The starting design is an antibody Fv, one heavy and one light variable domain, and it sits on its target mostly through the heavy chain. The target is the SRCR domain of a scavenger receptor cysteine-rich superfamily protein from the sea star Patiria pectinifera. Every structure and every outcome below is computed at the binding interface, not measured. Residues are numbered sequentially along each chain.

Target: IRLVSGNQREFGAVELLVDSQWGSICADNWGPNEGAVACKQLGYCAAKGTQKGLQPARTQGKMHFSSMNCTGSESRLRDCVHTYGGYTCNGLVFEAVVQCK
Starting design: VH: EVQLVESGGGVVQPGRSLRLSCAASGFDFSIYDMHWVRQAPGKGLEWVAVILWSEDNKYYADSVKGRFTISRDNSKSTLYLQMNNLRAEDTAVYYCARDKNDFDNDDSPPEGQLGYWGQGTLVTVSS VL: QSVLTQPPSVSAAPGQKVTISCSGSSSNIGKVGVSWYQQLPGTAPKLLIYDDKKRPSGIPDRFSGSKSGTSATLGITGLQTGDEADYYCGTLDVKKITNVFGGGTKLTVL

In silico complex, binder last:
């Protein structure tokens, strides 16, 4: 897991490594529970906030997961309910963005 | 408190250029997408452009594509709009707007929810 | 022409209820949350409703939003003379990657 494109270490678009390729998460169900799991997986105490950000060109065709649905207690985003695939969020869509604290 | 203050408006002749600035304060400018929205006298709102927090990504309304350039300087918390080859139909009050309401503890709203607006700067294009 | 369609005007007496419609398409209202803005005479727009039905802090609960398919509705109850303003709906069109507004609705409180 990593945060990319931000100018702050604790803020950015969330990417996961799958089959040696970094890819983003569709923000179709991205919210506070998903942000909390992401920030804890990154080694932070909590999420300060989440965003559904416009998908930039760097993530076209590299979106690994959609419909991420966490309880907030999972250790990793992969452990949450999700849909896996190399498809985008059905056209232009939002990618998962988080600020950790 | 969140504040957005536009400047750089004025009266210019068609074909000339103008650069607008928006000074932002009271929030972490570097994590928000920023917009320009304009309103011709007596008319409705027209979205002009957005620049994402990542700075590399910009989107424009068809009416201004190729003539206007949105940019930002996160170190100065300032948003810009460079307006070239101005036309009479570009006459409007230009608003700076921040995408989204307050970020903290938000339920992750989608793009395009313009939570804070400046008071606007008037651009008049006439001979 | 505005991508989103609103009635040009609505009116009602103080204390009454009014609704303002906003019609769009499957590429905008049908996919992305709708926001509503109030513009009092001579002022900048102010966010009233975001993500279809949520209210920012400080917006009273007599303002409400809803969505059905590709149409959104702003509801205002307990009308006050201070509610006399122009109201705009807005959202993102995912096909063009552009933000779009309705043409605006002038509310008159008689």
């Amino acid at each position: 897991i990593r945060l990319v494109s931000g100018n702050q270490r604790e803020f950015g678009a969330v990417e996961l490594l799958v089959d040696s390729q970094w890819g983003s998460i569709c923000a179709d169900n991205w919210g506070p529970n998903e942000g909390a799991v992401a920030c804890k997986q990154l080694g932070y105490c909590a999420a300060k906030g989440t965003q559904k950000g416009l998908q930039p060109a760097r993530t076209q065709g590299k979106m690994h997961f959609s419909s991420m649905n966490c309880t907030g207690s999972e250790s990793r985003l992969r452990d949450c309910v999700h849909t896996y695939g190399g498809y985008t969020c059905n056209g232009l869509v939002f990618e998962a963005v988080v600020q950790c604290k | 408190e969140v504040q957005l203050v536009e400047s750089g408006g004025g009266v210019v002749q068609p074909g000339r250029s103008l650069r607008l600035s928006c000074a932002a304060s009271g929030f972490d400018f570097s994590i928000y997408d920023m917009h320009w929205v304009r309103q011709a006298p007596g008319k409705g709102l027209e979205w002009v452009a957005v620049i994402l927090w990542s700075e590399d990504n910009k989107y424009y309304a068809d009416s201004v594509k190729g003539r206007f350039t949105i940019s930002r300087d996160n170190s100065k918390s300032t948003l810009y709009l460079q307006m070239n080859n101005l036309r009479a139909e570009d006459t409007a009050v230009y608003y700076c707007a921040r995408d989204k309401n307050d970020f903290d503890n938000d339920d992750s709203p989608p793009e395009g929810q313009l939570g804070y607006w400046g008071q606007g700067t008037l651009v008049t294009v006439s001979s | 022409q505005s991508v989103l369609t609103q009635p040009p005007s609505v009116s009602a007496a103080p204390g009454q209820k009014v609704t303002i419609s906003c019609s769009g398409s499957s590429s905008n209202i049908g996919k992305v949350g709708v926001s509503w803005y109030q513009q009092l005479p001579g002022t900048a727009p102010k966010l009233l409703i975001y993500d279809d039905k949520k209210r920012p802090s400080g917006i009273p609960d007599r303002f409400s939003g809803s969505k059905s398919g590709t149409s959104a509705t702003l509801g205002i109850t307990g009308l006050q003379t201070g509610d006399e303003a122009d109201y705009y709906c807005g959202t993102l069109d995912v096909k063009k990657i552009t933000n779009v507004f309705g043409g605006g609705t002038k509310l008159t409180v008689l």

In the starting model, heavy Trp53 covers target Ser5, Gly6, Phe11, Gly12 and Val97, with heavy Ile31 beside it on Phe11. Heavy Asp28 and Ser30 hydrogen-bond to target Gln8. The third heavy loop runs along target Gly49 to Leu54, where Phe103 and Ser108 do much of the work. The light chain adds Val32 and Leu92 against target Phe94, and Ile97 against target Leu54.

The first design carries heavy W53L/S54N. Trp53 covers the patch just described, while Ser54 only grazes target Ser5. The pair is predicted to destabilize the complex severely. The model finds no reliable placement for the mutant, so no new contacts can be read. One likely factor is that leucine is smaller than tryptophan and lacks its aromatic ring. The starting design remains the best design so far.

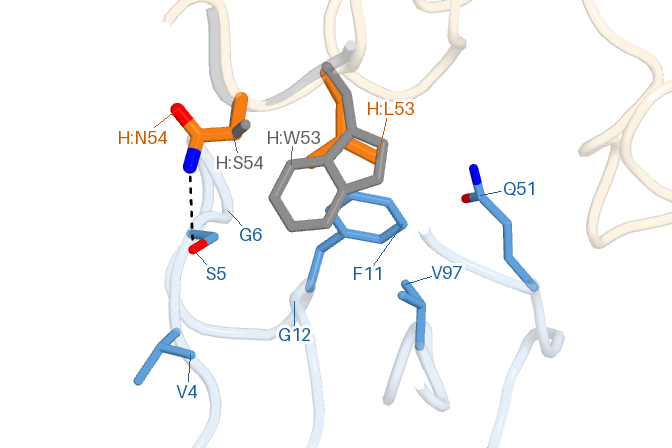
Heavy W53L/S54N near target Ser5, Phe11 and Val97, with the old side chains in gray, the new ones in orange and the target's residues in blue. These views use one predicted model apiece and draw its polar contacts as dashes; only those that persist from model to model count as bonds in the text.

Next comes heavy Y59A/light I97F. Both old residues lean on target Leu54, one from each chain. This design falls far behind in the prediction, again without a placement that can be trusted. Alanine offers much less surface than tyrosine, which may contribute, but the two mutations cannot be separated. Neither is kept.

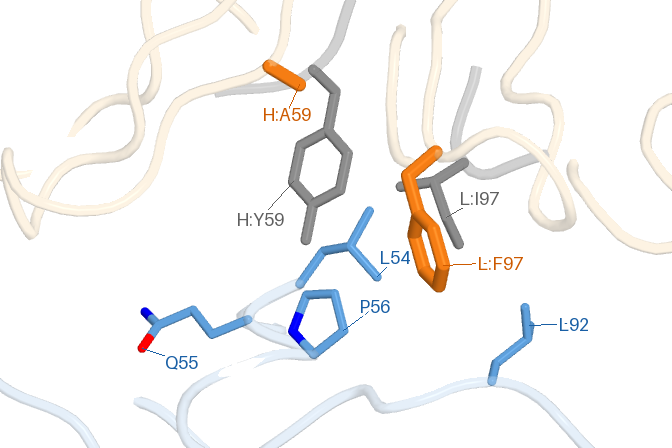
Heavy Y59A and light I97F around target Leu54, Gln55 and Pro56.

Now take heavy W53Y/S108T. Trp53 has its broad aromatic contact, and Ser108 hydrogen-bonds to target Thr50 and to the backbone of Trp30 and Lys52. The design comes out ahead in the prediction, so both mutations are carried forward. Tyr53 keeps Ser5, Gly6 and Phe11 but gives up Gly12 and Val97. Thr108 keeps the hydrogen bond to Thr50 and now also rests on Trp30 and Gln51, perhaps helped by its extra methyl group. Heavy Ser54 gains contact with Ser5.

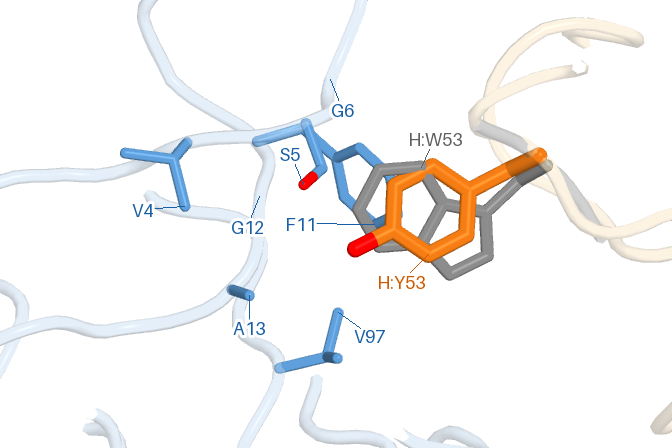
Heavy W53Y beside target Ser5, Gly6 and Phe11.

The third heavy loop changes again with heavy K100A/D107E/T108S. Lys100 lies on target Gln51, Asp107 lightly touches Pro32 and Thr50, and Thr108 has the contacts just described. Affinity is expected to drop sharply. Ala100 and Glu107 hold no steady contact, and Ser108 retains only a hydrogen bond to the backbone of Thr50, though heavy Asn101 now meets Gln51. Cutting lysine back to alanine removes reach, a plausible part of the loss. The best design so far stands.

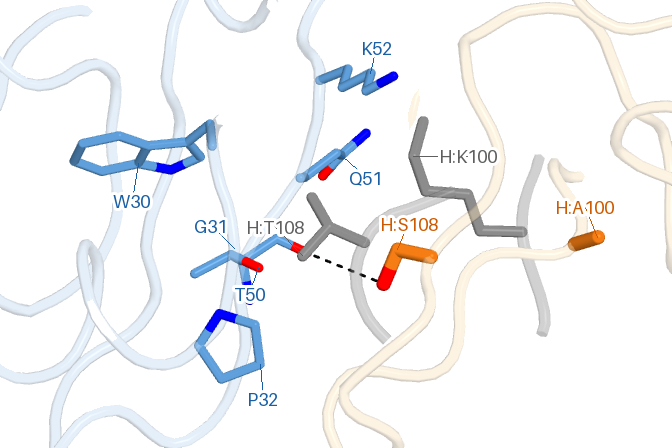
Heavy K100A and T108S near target Trp30, Thr50, Gln51 and Lys52.

Heavy N105F/E111R comes next. Asn105 makes slight contact with target residues from Pro32 to Gly49, and Glu111 sits against Leu54 and Phe94. The prediction places this design behind. Arg111 keeps both neighbors and adds a hydrogen bond to the backbone of Lys52, but Lys100 loses Gln51 and Thr108 loses Trp30. Putting a positive charge near target Lys52 may be unfavorable. Both mutations are dropped.

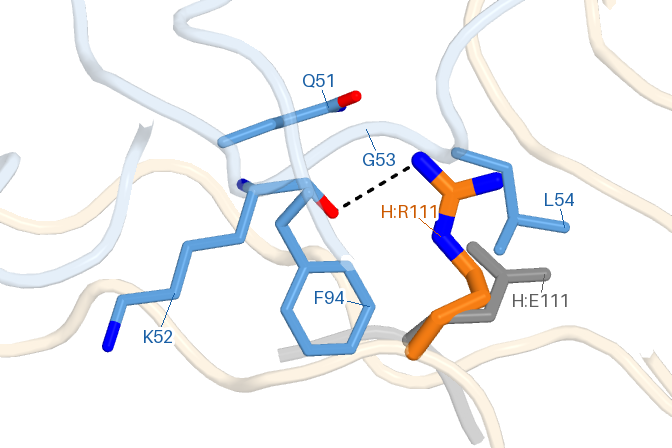
Heavy E111R near target Lys52, Leu54 and Phe94.

Consider heavy Y53H/Y59H/F103G. Tyr53 covers Ser5, Gly6 and Phe11; Tyr59 touches Leu54; Phe103 lies against Phe11, Gly49, Gln51 and Gln99. The triple mutant is predicted to destabilize the complex severely, and its pose is too uncertain to interpret. Glycine has no side chain to replace the phenylalanine ring, a probable contributor, although all three changes came together. The best design so far is unchanged.

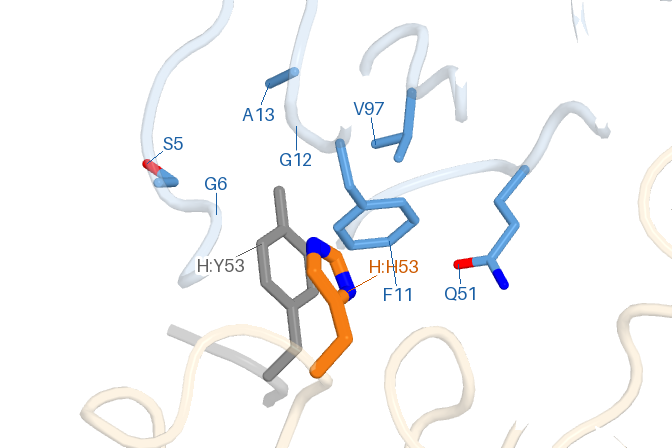
Heavy Y53H facing target Ser5, Gly6 and Phe11.

Heavy D106Y/light K31E/light L92S spans both chains. Asp106 grazes target Pro32, light Lys31 grazes Asn90, and light Leu92 lies on Phe94. Expected affinity falls steeply, and the model offers no dependable arrangement. Serine is smaller and more polar than leucine, so it should suit Phe94 less well; the other two effects remain unresolved. None of the three is kept.

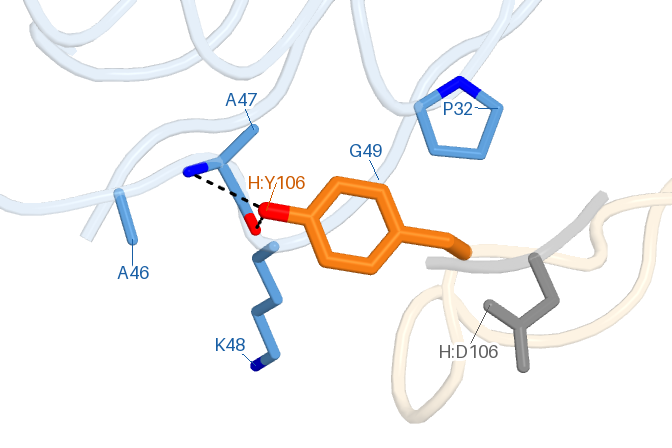
Heavy D106Y near target Pro32, Ala47 and Lys48.

Then there is heavy S30I/F103Y. Ser30 hydrogen-bonds to Gln8, and Phe103 has the aromatic contacts listed earlier. Predicted affinity is essentially unchanged, and the best design so far keeps its place. Ile30 rests on Gln8 without the hydrogen bond, and Tyr103 holds Gln51 and Gln99 but loses Phe11 and Gly49. Heavy Glu55 gains a hydrogen bond to Asn7. Tyrosine keeps an aromatic ring, which may be why the change is tolerated.

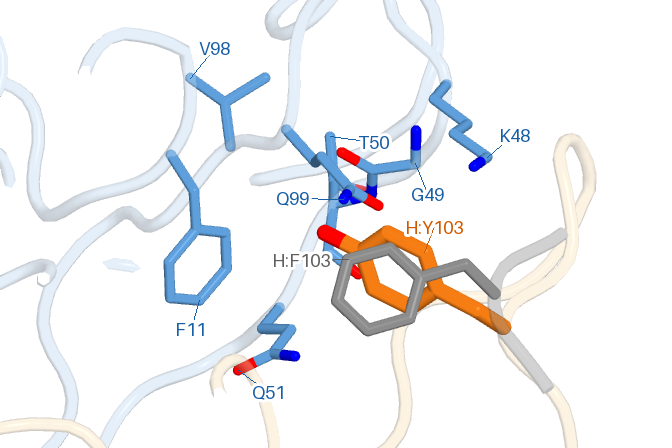
Heavy F103Y near target Phe11, Gly49, Gln51 and Gln99.

Heavy I31F/S54G/P110R touches three loops. Ile31 lies on Phe11 and its backbone hydrogen-bonds to Gln51; Ser54 meets Ser5; Pro110 meets Phe94. In the prediction the design lands far behind, with no credible pose to examine. Arginine at 110 brings positive charge toward the region of target Lys52, one possible problem among three changes. The mutations are set aside.

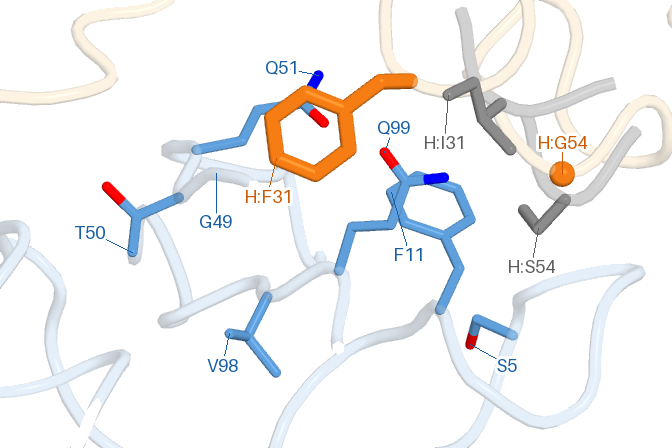
Heavy I31F and S54G near target Ser5, Phe11 and Gln51.

In heavy Y59K/D107E, Tyr59 begins against Leu54, and Asp107 has its slight contact with Pro32 and Thr50. The result is a near tie in predicted affinity, so the best design so far is retained. Lys59 has no steady contact, while Glu107 behaves much like Asp107, as their shared charge would suggest. Nearby, Lys100 and Thr108 trade contacts on Gln51 and Trp30 for hydrogen bonds to the backbone of Lys52 and Trp30. Glu55 again bonds to Asn7, and Pro110 leaves Phe94.

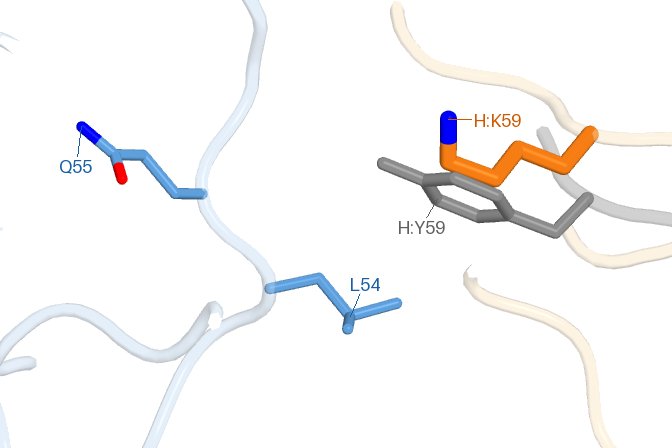
Heavy Y59K near target Leu54 and Gln55.

Heavy L52S/N105S follows. Leu52 touches Leu54, and Asn105 brushes Pro32, Ala47, Lys48 and Gly49. This too is expected to leave affinity about where it was, and neither mutation is adopted. Ser52 is too short to keep a steady contact, it seems, but heavy Asn57 gains a hydrogen bond to the backbone of Leu54. Ser105 still brushes Pro32 and Lys48.

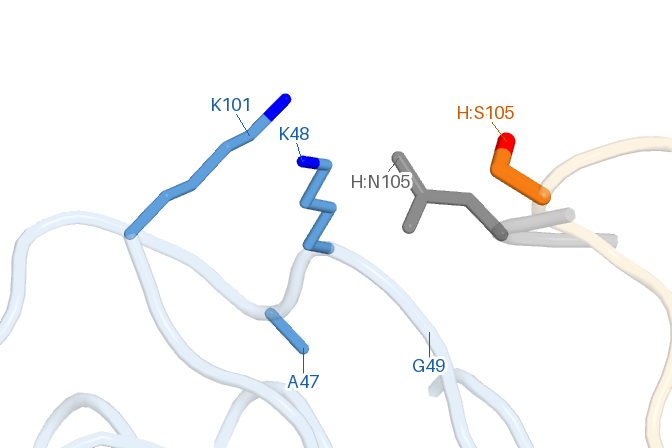
Heavy N105S near target Ala47, Lys48 and Gly49.

Next is heavy P109V/E111A/light I97R. Pro109 barely reaches Lys52, Glu111 sits on Leu54 and Phe94, and light Ile97 has no steady contact in the current model. The triple mutant is expected to enhance affinity, and all three mutations are carried forward. Ala111 pairs backbone to backbone with Lys52 and touches Gly53, Leu54 and Phe94. Light Arg97 hydrogen-bonds to the backbone of Gln55 and lies on Ala57 and Val93, plausibly because it is longer and more polar than isoleucine. Tyr53 also regains Val97, Glu55 bonds to Asn7, and Pro110 meets Lys52. The credit cannot be divided.

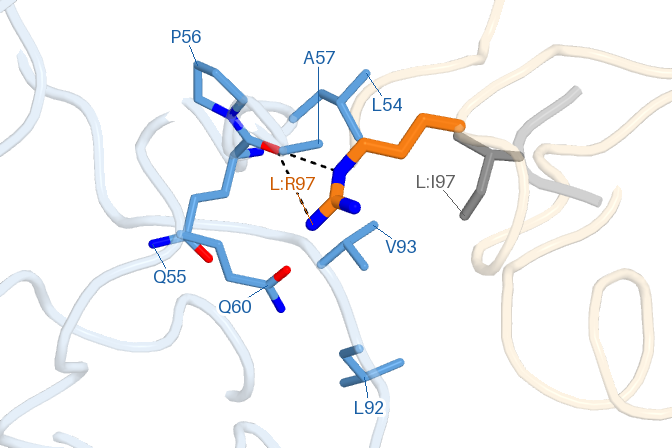
Light I97R near target Gln55, Ala57 and Val93.

Heavy Y53S/N57D/light L92M tests three contact residues. Tyr53 covers Ser5, Gly6, Phe11 and Val97; Asn57 touches Pro56 and hydrogen-bonds to Arg58; light Leu92 lies on Phe94. The design comes out behind in the prediction, so the best design so far holds. Asp57 does form a salt bridge with Arg58, and light Met92 adds Leu54 to Phe94. Ser53, however, keeps only a backbone hydrogen bond to Asn7, and Glu55 loses its own bond there. Losing the aromatic ring at 53 may outweigh those gains.

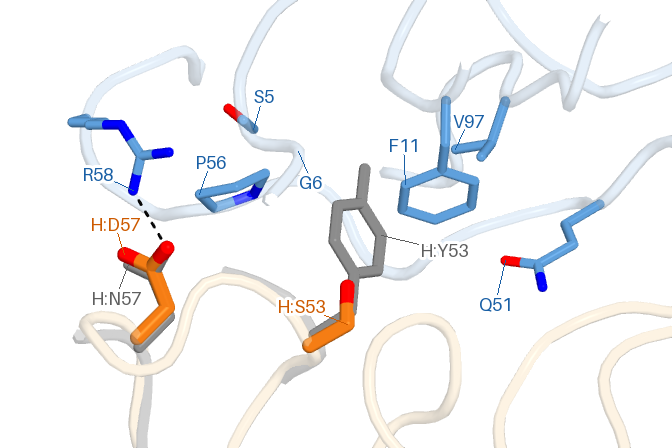
Heavy Y53S and N57D near target Ser5, Phe11, Pro56 and Arg58.

With heavy Y53W/T108V, position 53 returns to tryptophan, and Thr108 gives up its hydroxyl, which hydrogen-bonds to Thr50. Affinity is expected to be reduced. Trp53 touches Ser5, Phe11 and Gly12 but not Gly6 or Val97, and Glu55 loses Asn7. Val108 still lies against the strand, but valine cannot make the side-chain hydrogen bond, a likely cost. Both mutations are rejected.

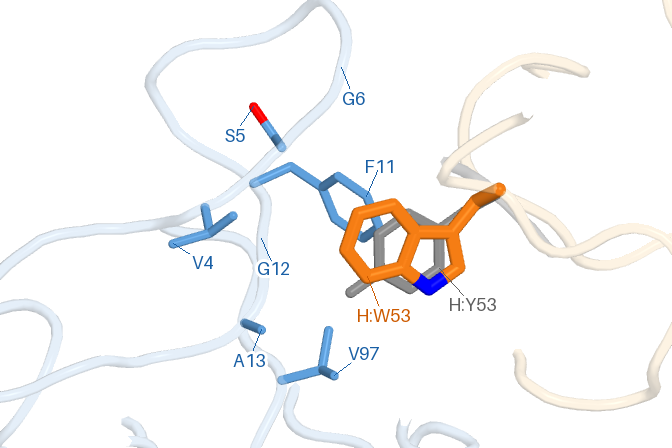
Heavy Y53W near target Ser5, Phe11 and Gly12.

Heavy I31V/L52F makes two hydrophobic swaps, at Ile31 on Phe11 and Leu52 on Leu54. It is nevertheless predicted to destabilize the complex strongly. Val31 and Phe52 keep those same partners; the recorded losses are Pro110 from Lys52 and Ala111 from Leu54. These contacts do not explain so large a drop. The best design so far is not replaced.

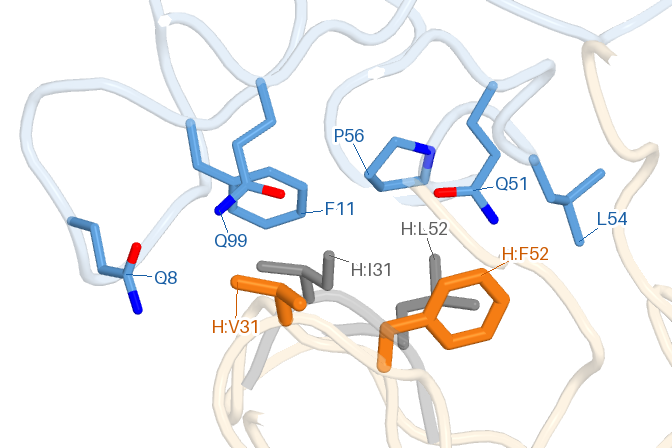
Heavy I31V and L52F near target Phe11 and Leu54.

The next design is heavy Y32W/Y53L/light R97N. Tyr32 has no steady target contact, Tyr53 covers its usual patch, and light Arg97 reaches Gln55, Ala57 and Val93. It falls far behind in the prediction, and no believable pose emerges. Leucine lacks tyrosine's ring and asparagine is shorter than arginine, so lost reach is a reasonable suspicion. All three mutations are discarded.

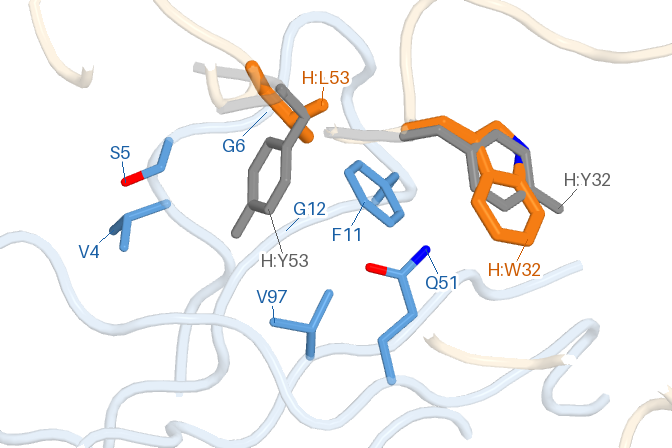
Heavy Y53L and Y32W laid onto the earlier design's pose, near target Ser5, Phe11 and Val97.

Heavy I31A/Y53F trims the same region more gently. Ile31 sits on Phe11, and Tyr53 covers Ser5, Gly6, Phe11 and Val97. Expected affinity drops heavily. Both new residues keep their partners, and Tyr59 gains a hydrogen bond to the backbone of Gln55, but Ser30 loses Gln8, Ser54 loses Ser5 and Glu55 loses Asn7. Alanine fills less space than isoleucine, which may loosen this edge. Neither mutation is taken up.

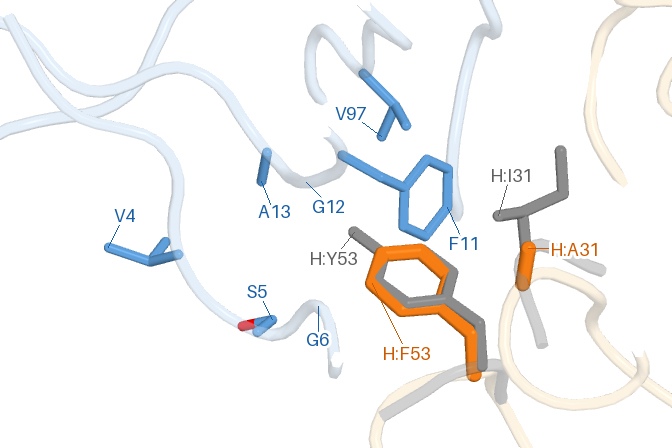
Heavy Y53F and I31A near target Ser5, Phe11 and Val97.

Heavy P110E/light V32A works around Phe94. Pro110 touches Lys52 and Phe94, and light Val32 touches Phe94. The design is predicted to stabilize the complex, and both mutations are carried forward. Glu110 and light Ala32 keep the old partners. Heavy Asp104 gains a salt bridge with Lys48, and light Arg97 gains a hydrogen bond to Gln60, while Tyr53 loses Val97. A negative charge beside target Lys52 is a reasonable explanation for part of the gain.

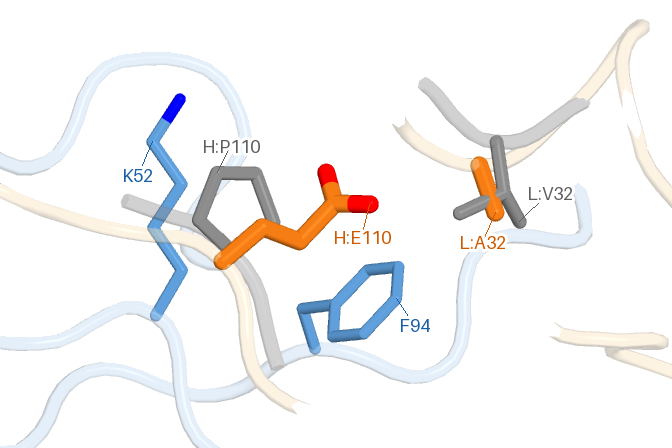
Heavy P110E and light V32A near target Lys52 and Phe94.

This last design is the best overall, and its prediction is far ahead of the starting design's. It carries heavy W53Y/S108T/P109V/P110E/E111A and light V32A/I97R.

Final design: VH: EVQLVESGGGVVQPGRSLRLSCAASGFDFSIYDMHWVRQAPGKGLEWVAVILYSEDNKYYADSVKGRFTISRDNSKSTLYLQMNNLRAEDTAVYYCARDKNDFDNDDTVEAGQLGYWGQGTLVTVSS VL: QSVLTQPPSVSAAPGQKVTISCSGSSSNIGKAGVSWYQQLPGTAPKLLIYDDKKRPSGIPDRFSGSKSGTSATLGITGLQTGDEADYYCGTLDVKKRTNVFGGGTKLTVL

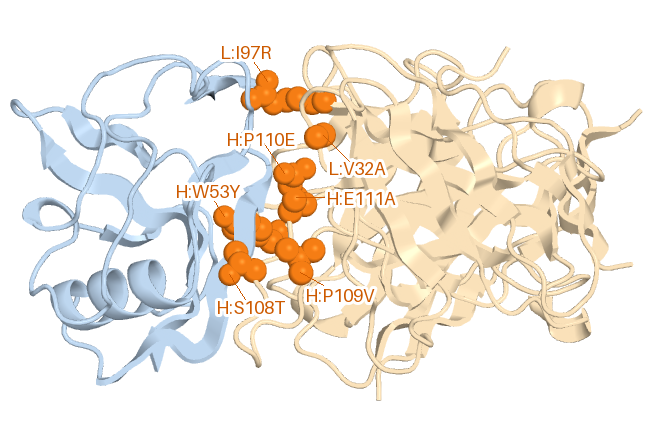
The whole final complex, with the target in pale blue, the binder in pale orange and the side chains that differ from the start as orange spheres.

What does this target want from a binder? The predictions favor an aromatic residue at heavy 53 against Ser5, Gly6 and Phe11, with tyrosine the best choice seen; leucine, histidine, serine, phenylalanine and tryptophan all appear in designs that fall behind it. They favor keeping isoleucine at heavy 31, an aromatic ring at heavy 103 and threonine at heavy 108, whose methyl and hydroxyl both suit the strand around Thr50. Near Lys52, they favor glutamate at heavy 110 and small alanine at heavy 111, and they warn against arginine at either. On the light chain, they favor a long, positively charged arginine at 97, reaching Gln55 and Gln60, and a hydrophobic leucine at 92 on Phe94; alanine is enough at 32. Heavy 52 and 59 are more forgiving, since serine and lysine there leave the prediction about level, yet other changes at both positions appear in designs that fare far worse. Nearly all these mutations were made in company, so each lesson is a lead to test singly, not a settled rule.